Side-chain swaps in an antibody Fv modelled against TonB

Target, the gammaproteobacterial protein TonB (residues unprefixed): MAQRVSPAQEPRVDRAVGRERYLARLLRLIERQKSYPGAARRRNLEGRVEVSFTISCSGAVTDLQVAGGHGMLRKSARRAVQRALPLPAPPSGVKCPTRVRYRMLFELH

Starting Fv (heavy chain H: and light chain L:, each numbered sequentially): VH: EVQLVESGGGLVQPGGSLRLSCAASGFDLDIYSMHWVRQATGKGLEWVSGINLFGSPSYPDSVKGRFTISRENAKNSLYLQMNSLRAGDTAVYYCARDSFLFIHSLDYMDVWGQGTTVTVSS VL: DIQMTQSPSTLSASVGDRVTITCRASQSVSRFLAWYQQKPGKAPKLLIYKISNLYSGVPSRFSGSGSGTEFTLTISSLQPDDFATYYCKQSNRKETFGQGTKVEIK

Co-folded model of the target and the binder:
């Protein structure tokens, strides 16, 4: 049987880009589910909320935490993550389980 | 390796327009938030535009309606279209990468270009 | 927009001095506060993010503290490399820099 070749020439940029691209995909999927609460829009409430969660090797989300900002914005952020489930599983080469943390922005234009 | 290079600065009359460019290398700029920050001679730093990884732009009141941030993923480049320029827009303009993704990340500008100079003079 | 006011605007100090710079926000910026260093003719460098976290490679003589609307950058023992201008920046709503504090040799 042919021996698997050692990954002597795998570019570091490809590995870093792989994790970054996966995380960006997750954030885009969650952002598509974000909605601005009507009450918050009427009051011109804006701000950032900090969202964090653990994603498993199967794409399951655990320990979802939402902090900062106004409570209406936190509730909307939590719902956006929940509505984005199921999220895609981490591809091969991306460590799992892994913690995801980012700031979700609520801004009126 | 990771580098930002601004270009497109120059001399322009009040009321005129100018388009700044920022070429990124060593990373894909479309998966980061990106910013323009300016600094007039002898003055402090002033944020003038940002665009997040979802393509949503933001501006301070001082430039809103006159400046437009955009990016072109195929060229890995960020742009600032500046219209209705005023003498107060004279500054060095920096392009900056923001890293708000990943563990412990909050918005902070970790990679900066060397700047391009815009002079608005009658 | 949130306003950020630094004090002092200029500070004269000697090598070895403890230097303290304050930054005040017009409204709460939560934990979204960073400090930058800039030397003449160069782009700024990140020193501290999230109020008190040292960025990679920043000497331990730098520290940050504060909460809500009032924040402090401290240099415990000023070194020759530390003569520069320092900026705070909030990122809670858009981005706003303070006007800067120039640290000069006495």
């Amino acid at each position: 049987m042919a021996q698997r070749v050692s990954p002597a020439q795998e570019p570091r940029v490809d590995r870093a880009v792989g994790r970054e691209r996966y995380l960006a995909r997750l954030l885009r999927l969650i952002e598509r589910q974000k909605s601005y609460p009507g009450a918050a829009r009427r009051r011109n409430l804006e701000g950032r909320v900090e969202v964090s969660f653990t994603i498993s090797c199967s794409g399951a989300v655990t320990d979802l935490q939402v902090a900062g900002g106004h409570g209406m914005l936190r509730k909307s952020a939590r719902r956006a993550v929940q509505r984005a489930l199921p999220l895609p599983a981490p591809p091969s080469g991306v460590k799992c389980p892994t913690r995801v943390r980012y700031r979700m922005l609520f801004e009126l234009h | 390796e990771v580098q930002l290079v601004e270009s497109g600065g120059g001399l322009v009359q009040p009321g005129g327009s100018l388009r700044l460019s920022c070429a990124a290398s060593g990373f894909d700029l479309d998966i980061y938030s990106m910013h323009w920050v300016r600094q007039a001679t002898g003055k402090g730093l002033e944020w003038v535009s940002g665009i997040n990884l979802f393509g949503s732009p933001s501006y301070p009141d001082s430039v809103k309606g006159r400046f437009t941030i955009s990016r072109e993923n195929a060229k890995n480049s960020l742009y600032l279209q500046m219209n209705s320029l005023r003498a107060g827009d004279t500054a060095v303009y920096y392009c900056a990468r923001d890293s708000f993704l990943f563990i412990h990340s909050l918005d902070y500008m970790d990679v900066w270009g060397q700047g391009t100079t815009v002079t608005v003079s009658s | 927009d949130i306003q950020m006011t630094q004090s002092p605007s200029t500070l004269s100090a000697s090598v070895g001095d403890r230097v303290t710079i304050t930054c005040r926000a017009s409204q709460s910026v939560s934990r979204f506060l960073a400090w930058y260093q800039q030397k003449p003719g160069k782009a700024p460098k990140l020193l501290i993010y999230k109020i008190s976290n040292l960025y990679s490679g920043v000497p331990s003589r730098f520290s940050g503290s504060g909460s809500g609307t009032e924040f402090t950058l401290t240099i415990s023992s000023l070194q020759p490399d530390d003569f520069a201008t320092y900026y705070c920046k909030q990122s809670n709503r858009k981005e706003t820099f303070g006007q800067g504090t120039k640290v000069e040799i006495k």

All structures and changes in binding described here were computed, not measured.

(1) Compared with the starting design, the Fv carrying L:S30->Y showed a gain in predicted affinity. The serine, in CDR-L1, had made no lasting contact with TonB, whereas the tyrosine lay against loop residues G69 and H70. Glycine leaves its backbone exposed, which probably offered the ring a flat surface to rest on. Nearby, L:F32 gained packing against V49, L:K50 a salt bridge to E50, and L:N92 a backbone-to-backbone hydrogen bond with R48. This variant became the working design.

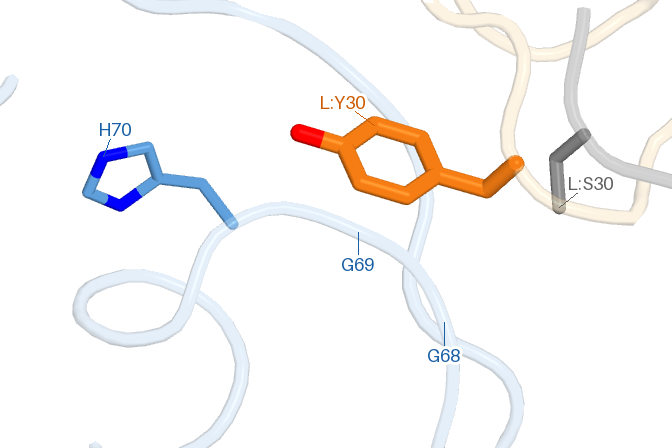
L:S30->Y beside TonB G68, G69 and H70, with the old side chain in gray, the new one in orange and target residues in blue. The close-ups each come from a single predicted structure, whose polar contacts are dashed; only those that persist from model to model count as bonds in the text.

(2) With L:Y30->V, the modelled grip on TonB loosened. Valine did not keep the contacts with G69 and H70, and L:F32 came away from R48 and V49. L:S91 gained a hydrogen bond to R103 and L:K50 no longer sat near the like-charged R101, but these changes did not compensate. Position L:30 appeared to need the reach and broad face of a ring, beyond mere hydrophobicity. Tyrosine was retained.

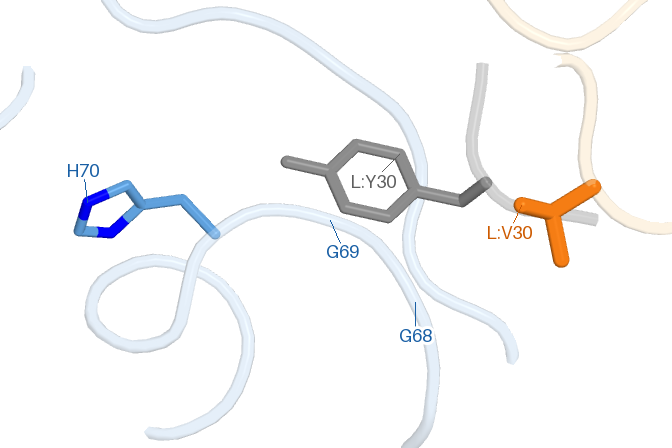
L:Y30->V beside TonB G68, G69 and H70.

(3) When H:L101->P was introduced, predicted binding stayed about the same. Proline rested against L27 and Y102, as the CDR-H3 leucine had, suggesting that either nonpolar side chain could cover this patch. The working design kept leucine.

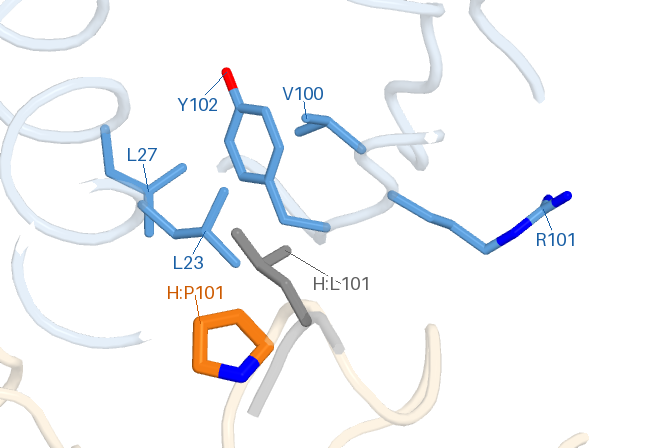
H:L101->P with TonB L23, L27 and V100 to Y102.

(4) In the variant combining H:D107->M and L:E95->Q, predicted recognition of TonB was poorer. The CDR-H3 aspartate had formed a salt bridge with R103, and the CDR-L3 glutamate with R48. Their neutral replacements only grazed these arginines. The Fv also shifted on the target: H:L53 gained packing against R28, but L:Y30 lost G69, L:F32 lost V49 and L:K50 lost its salt bridge to E50. Removing charge partners for the arginines was a plausible cause, although neither swap was tested alone. Both were discarded.

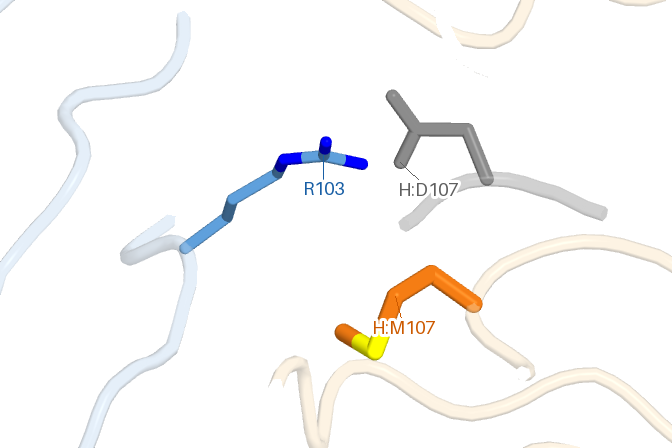
H:D107->M near TonB R103, with the earlier binder superimposed on the new pose.

(5) Relative to the working design, the Fv carrying H:F100->K and L:K50->Y showed a loss of computed affinity. Neither residue at H:100, in CDR-H3, engaged TonB steadily. In CDR-L2, tyrosine replaced the lysine's salt bridge to E50 with a hydrogen bond, while removing a positive charge near R101. The salt bridge may have been worth more than the relief from repulsion, but an indirect effect of H:K100 could not be excluded. Neither swap was kept.

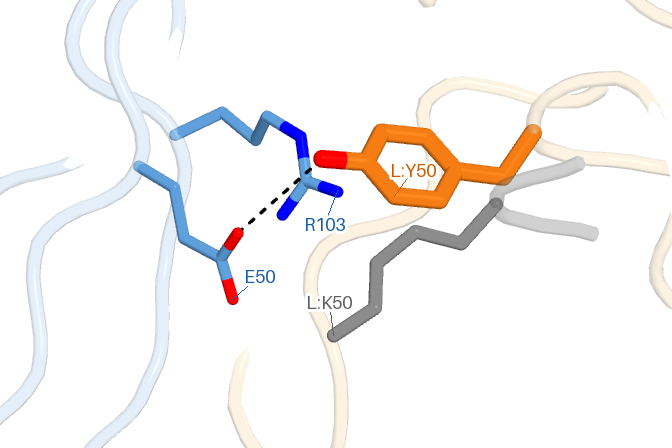
L:K50->Y with TonB E50 and R103.

(6) The predicted hold of the variant with H:F54->H and L:E95->H slackened. The CDR-H2 phenylalanine had lain across helical residues L27, R28 and E31, and the smaller, more polar histidine kept R28 and E31 but lost the hydrophobic L27. At L:95, the salt bridge to R48 gave way to a glancing contact. Either loss could have accounted for the result, and the working design was left unchanged.

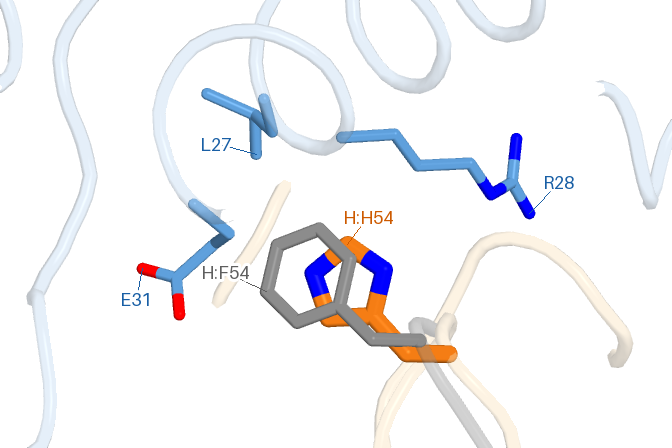
H:F54->H with TonB L27, R28 and E31.

(7) Introducing L:R31->G improved predicted binding. The CDR-L1 arginine had formed a salt bridge with E50, whereas glycine made no persistent contact. Elsewhere, H:S58 gained a hydrogen bond to E107. The local contacts did not explain the improvement, though glycine may have let the loop settle more easily between L:Y30 and L:F32. The swap was carried forward.

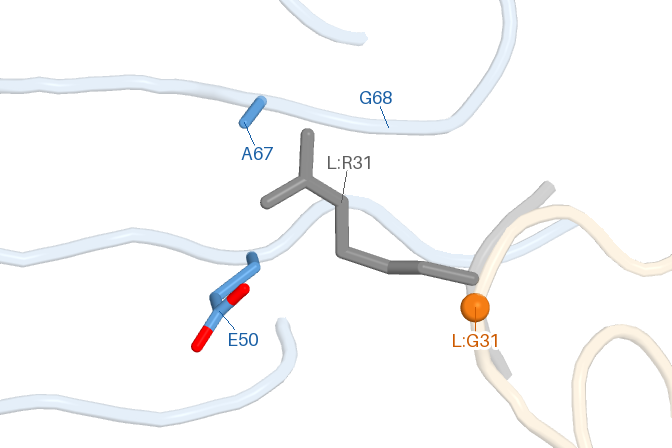
L:R31->G near TonB E50, A67 and G68.

(8) In the H:L106->I variant, modelled recognition of TonB was intact. The CDR-H3 leucine had leaned against R103, and isoleucine gave up that contact, while H:I103 gained packing against R19. Either the lost contact mattered little or the new one offset it. Leucine stayed in the working design.

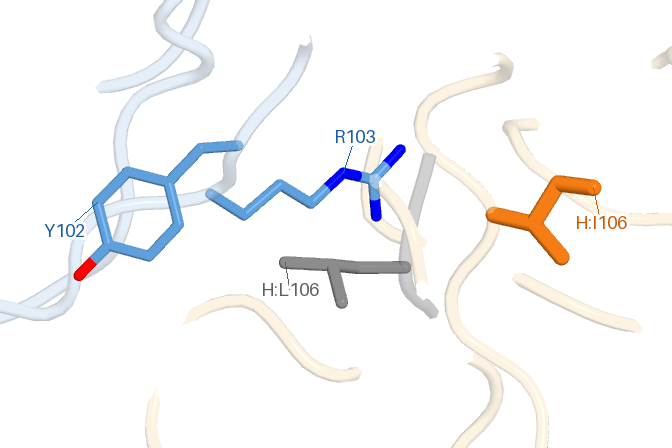
H:L106->I near TonB Y102 and R103.

(9) Against the working design, the Fv carrying L:S91->W showed a drop in predicted affinity. This CDR-L3 position kept its backbone hydrogen bond to R48, but the serine's hydrogen bond to R103 was replaced by packing of the indole against R48 and R103. A small hydroxyl group seemed to suit the space by these arginines better than a bulky ring, despite the added contact surface. The swap was dropped.

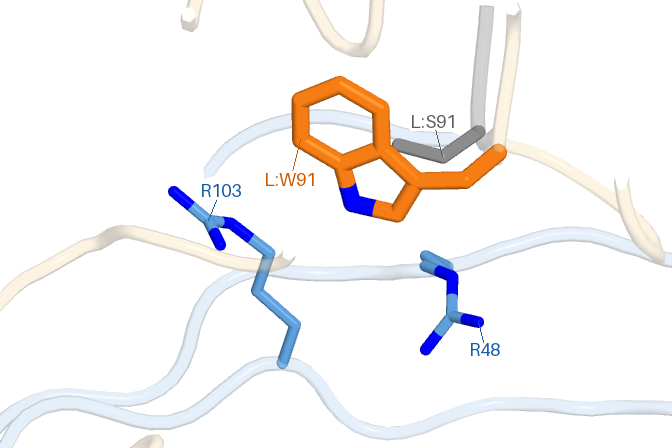
L:S91->W with TonB R48 and R103.

(10) With H:I103->R and L:K94->R together, the computed grip on TonB tightened. The CDR-H3 isoleucine had only brushed R19 and E20, and its replacement found no steady partner. In CDR-L3, lysine had scarcely reached E107, whereas arginine formed salt bridges with E46 and E107. H:L53 also gained packing against L27. The broad guanidinium group of L:R94, able to span neighbouring carboxylates, offered a possible explanation, but the swaps were not separated. Both entered the working design.

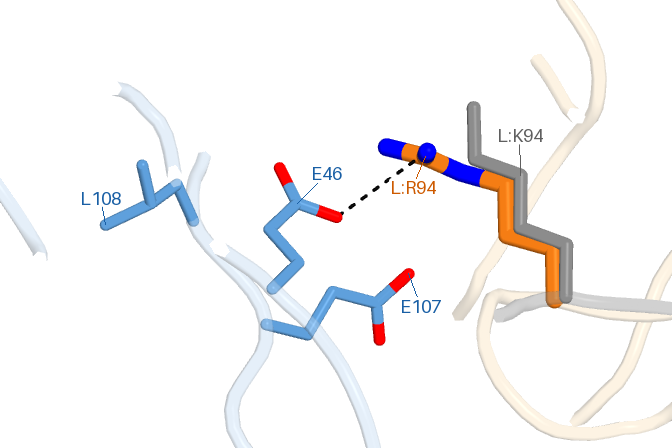
L:K94->R with TonB E46, E107 and L108.

(11) When H:F54->W and H:F102->L were introduced, predicted binding weakened. Tryptophan covered L27, R28 and E31, as phenylalanine had. In CDR-H3, H:F102 had rested on L23, whereas leucine merely skimmed E20. H:L53 also lost its packing against A24 and L27. Coverage of the helix thus became thinner, perhaps because the larger ring displaced its neighbour, the leucine fell short, or both. The pair was not retained.

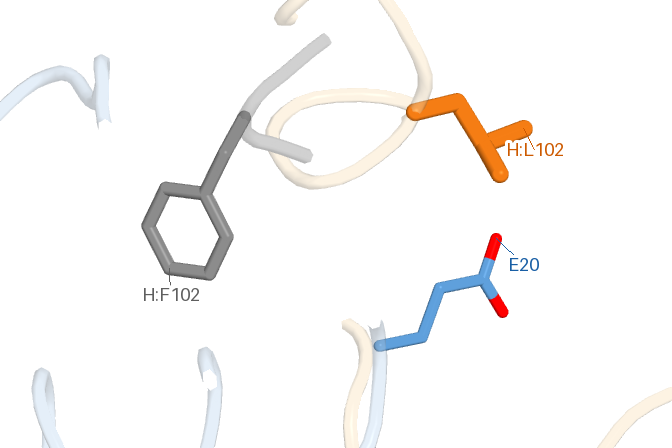
H:F102->L near TonB E20, with the earlier binder superimposed on the new pose.

(12) In the variant bearing L:N92->F and L:R93->L, predicted recognition was better. Phenylalanine gave up the asparagine side chain's hydrogen bond to the R48 backbone, but kept the bond between the backbones and spread over E46, G47, R48 and G69. Leucine preserved the arginine's packing against E46 and extended it to G47. As with L:Y30, nonpolar surface appeared to suit these glycine-containing loops, although the share of each CDR-L3 swap was unknown. Both were carried forward.

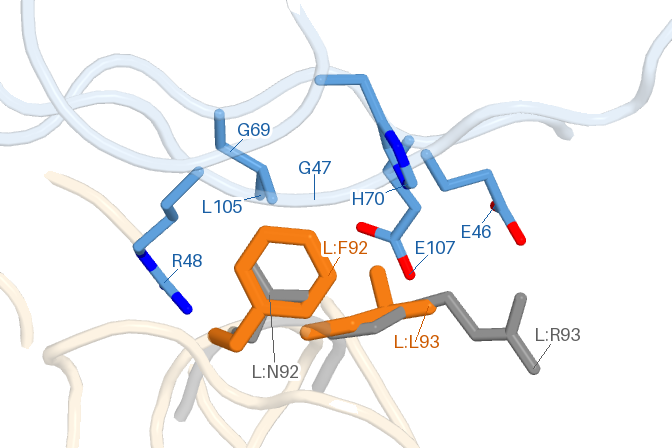
L:N92->F and L:R93->L with TonB residues including E46, G47, R48 and G69.

(13) Compared with the working design, the Fv carrying H:P57->T and H:F100->P showed essentially no change in predicted affinity. Neither position, in CDR-H2 and CDR-H3 respectively, held a stable contact before or after, which probably explained the tolerance. L:L93 gained packing against E107 without evident benefit. Neither swap was adopted.

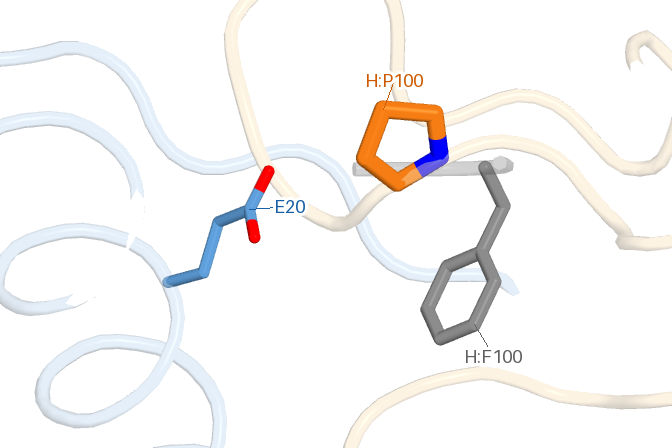
H:F100->P and TonB E20, with the earlier binder superimposed on the new pose.

(14) The modelled grip of the H:H104->D variant neither tightened nor loosened. The CDR-H3 histidine had no consistent partner, and aspartate made only marginal contact with R101, without forming a salt bridge. H:L53 lost its backbone hydrogen bond to R28. Histidine was kept.

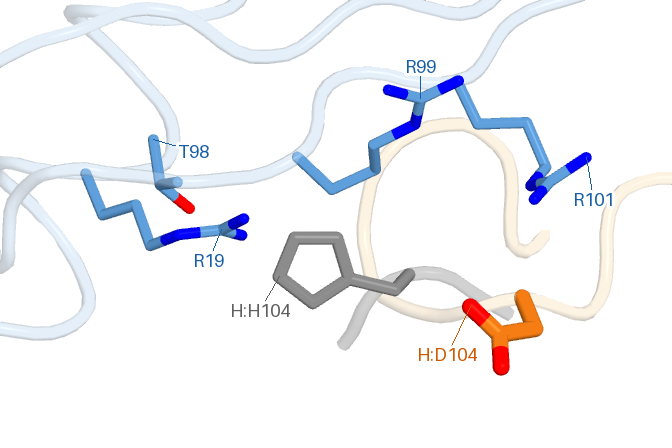
H:H104->D with TonB R19, T98, R99 and R101.

(15) On introduction of H:F100->P and H:S105->D, computed binding remained much the same. Position H:100 again stayed clear of TonB. At H:105, also in CDR-H3, aspartate formed a salt bridge with R101 where serine had been unengaged, while H:L53 again lost its backbone hydrogen bond to R28. That loss, or the cost of stripping water from the charges, may have cancelled the new pairing. The swaps were set aside.

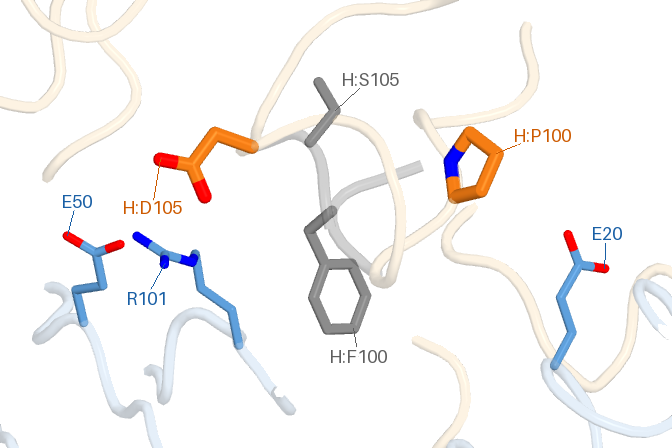
H:F100->P and H:S105->D with TonB E20, E50 and R101, the earlier binder superimposed on the new pose.

(16) In the variant with H:L101->Q and H:F102->H, predicted recognition was preserved. Glutamine lost the leucine's packing against L27 and Y102. Histidine settled against R19, whereas H:F102 had by this stage only grazed E20. H:F54 gained contact with Y102 and H:L106 a backbone hydrogen bond to R103, so other residues may have made up for the leucine. The working design was not altered.

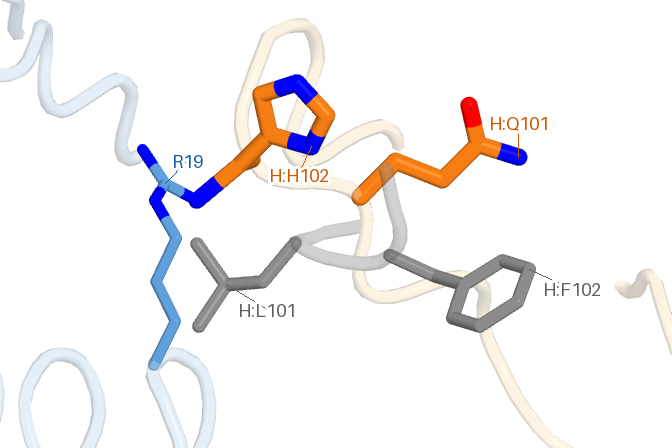
H:L101->Q and H:F102->H with TonB R19, the earlier binder superimposed on the new pose.

The best design overall was variant 12, which carried L:S30->Y, L:R31->G, L:N92->F, L:R93->L, L:K94->R and H:I103->R. It was predicted to bind far better than the starting Fv, and its interface was modelled with confidence.

Final sequence: VH: EVQLVESGGGLVQPGGSLRLSCAASGFDLDIYSMHWVRQATGKGLEWVSGINLFGSPSYPDSVKGRFTISRENAKNSLYLQMNSLRAGDTAVYYCARDSFLFRHSLDYMDVWGQGTTVTVSS VL: DIQMTQSPSTLSASVGDRVTITCRASQSVYGFLAWYQQKPGKAPKLLIYKISNLYSGVPSRFSGSGSGTEFTLTISSLQPDDFATYYCKQSFLRETFGQGTKVEIK

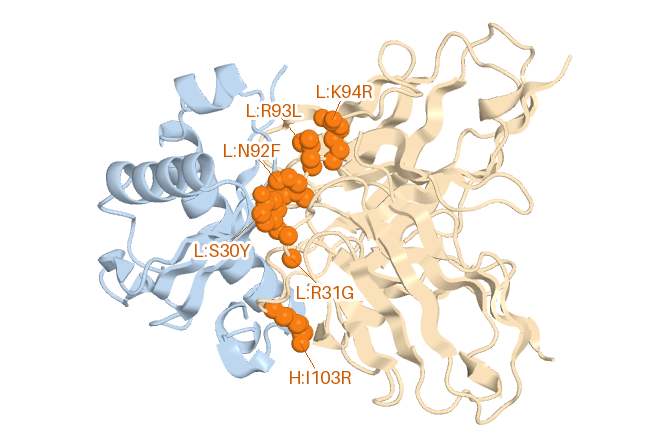
The final complex, with TonB in pale blue, the Fv in pale orange and side chains that differ from the start as orange spheres.

The predictions favored aromatic and nonpolar side chains over the TonB loops around G47 and G69: tyrosine at L:30, with glycine beside it at L:31, and phenylalanine with leucine at L:92 and L:93. Around this patch they favored complementary polar groups, namely lysine at L:50 for E50, a small hydroxyl at L:91 for R103, arginine at L:94 for E107 and glutamate at L:95 for R48. The evidence for these charges came from paired swaps, as did that for aspartate at H:107, whose salt bridge was not among the final contacts.

On the TonB helix, the favored design kept phenylalanine at H:54 and H:102 and leucine at H:101, although the latter two positions tolerated some replacements. Positions that were never varied completed this surface: H:D28 and H:D30 paired with R21, H:Y32 hydrogen-bonded to E20, and H:I31 and H:L53 covered A24.

The predictions argued against shrinking L:30 to valine, enlarging L:91 to tryptophan, and combinations that removed the charge at L:50 or L:95 or thinned the packing on the helix. Salt bridges were not uniformly valuable, since adding one at H:105 brought no net predicted gain and the design improved when the one at L:31 was removed.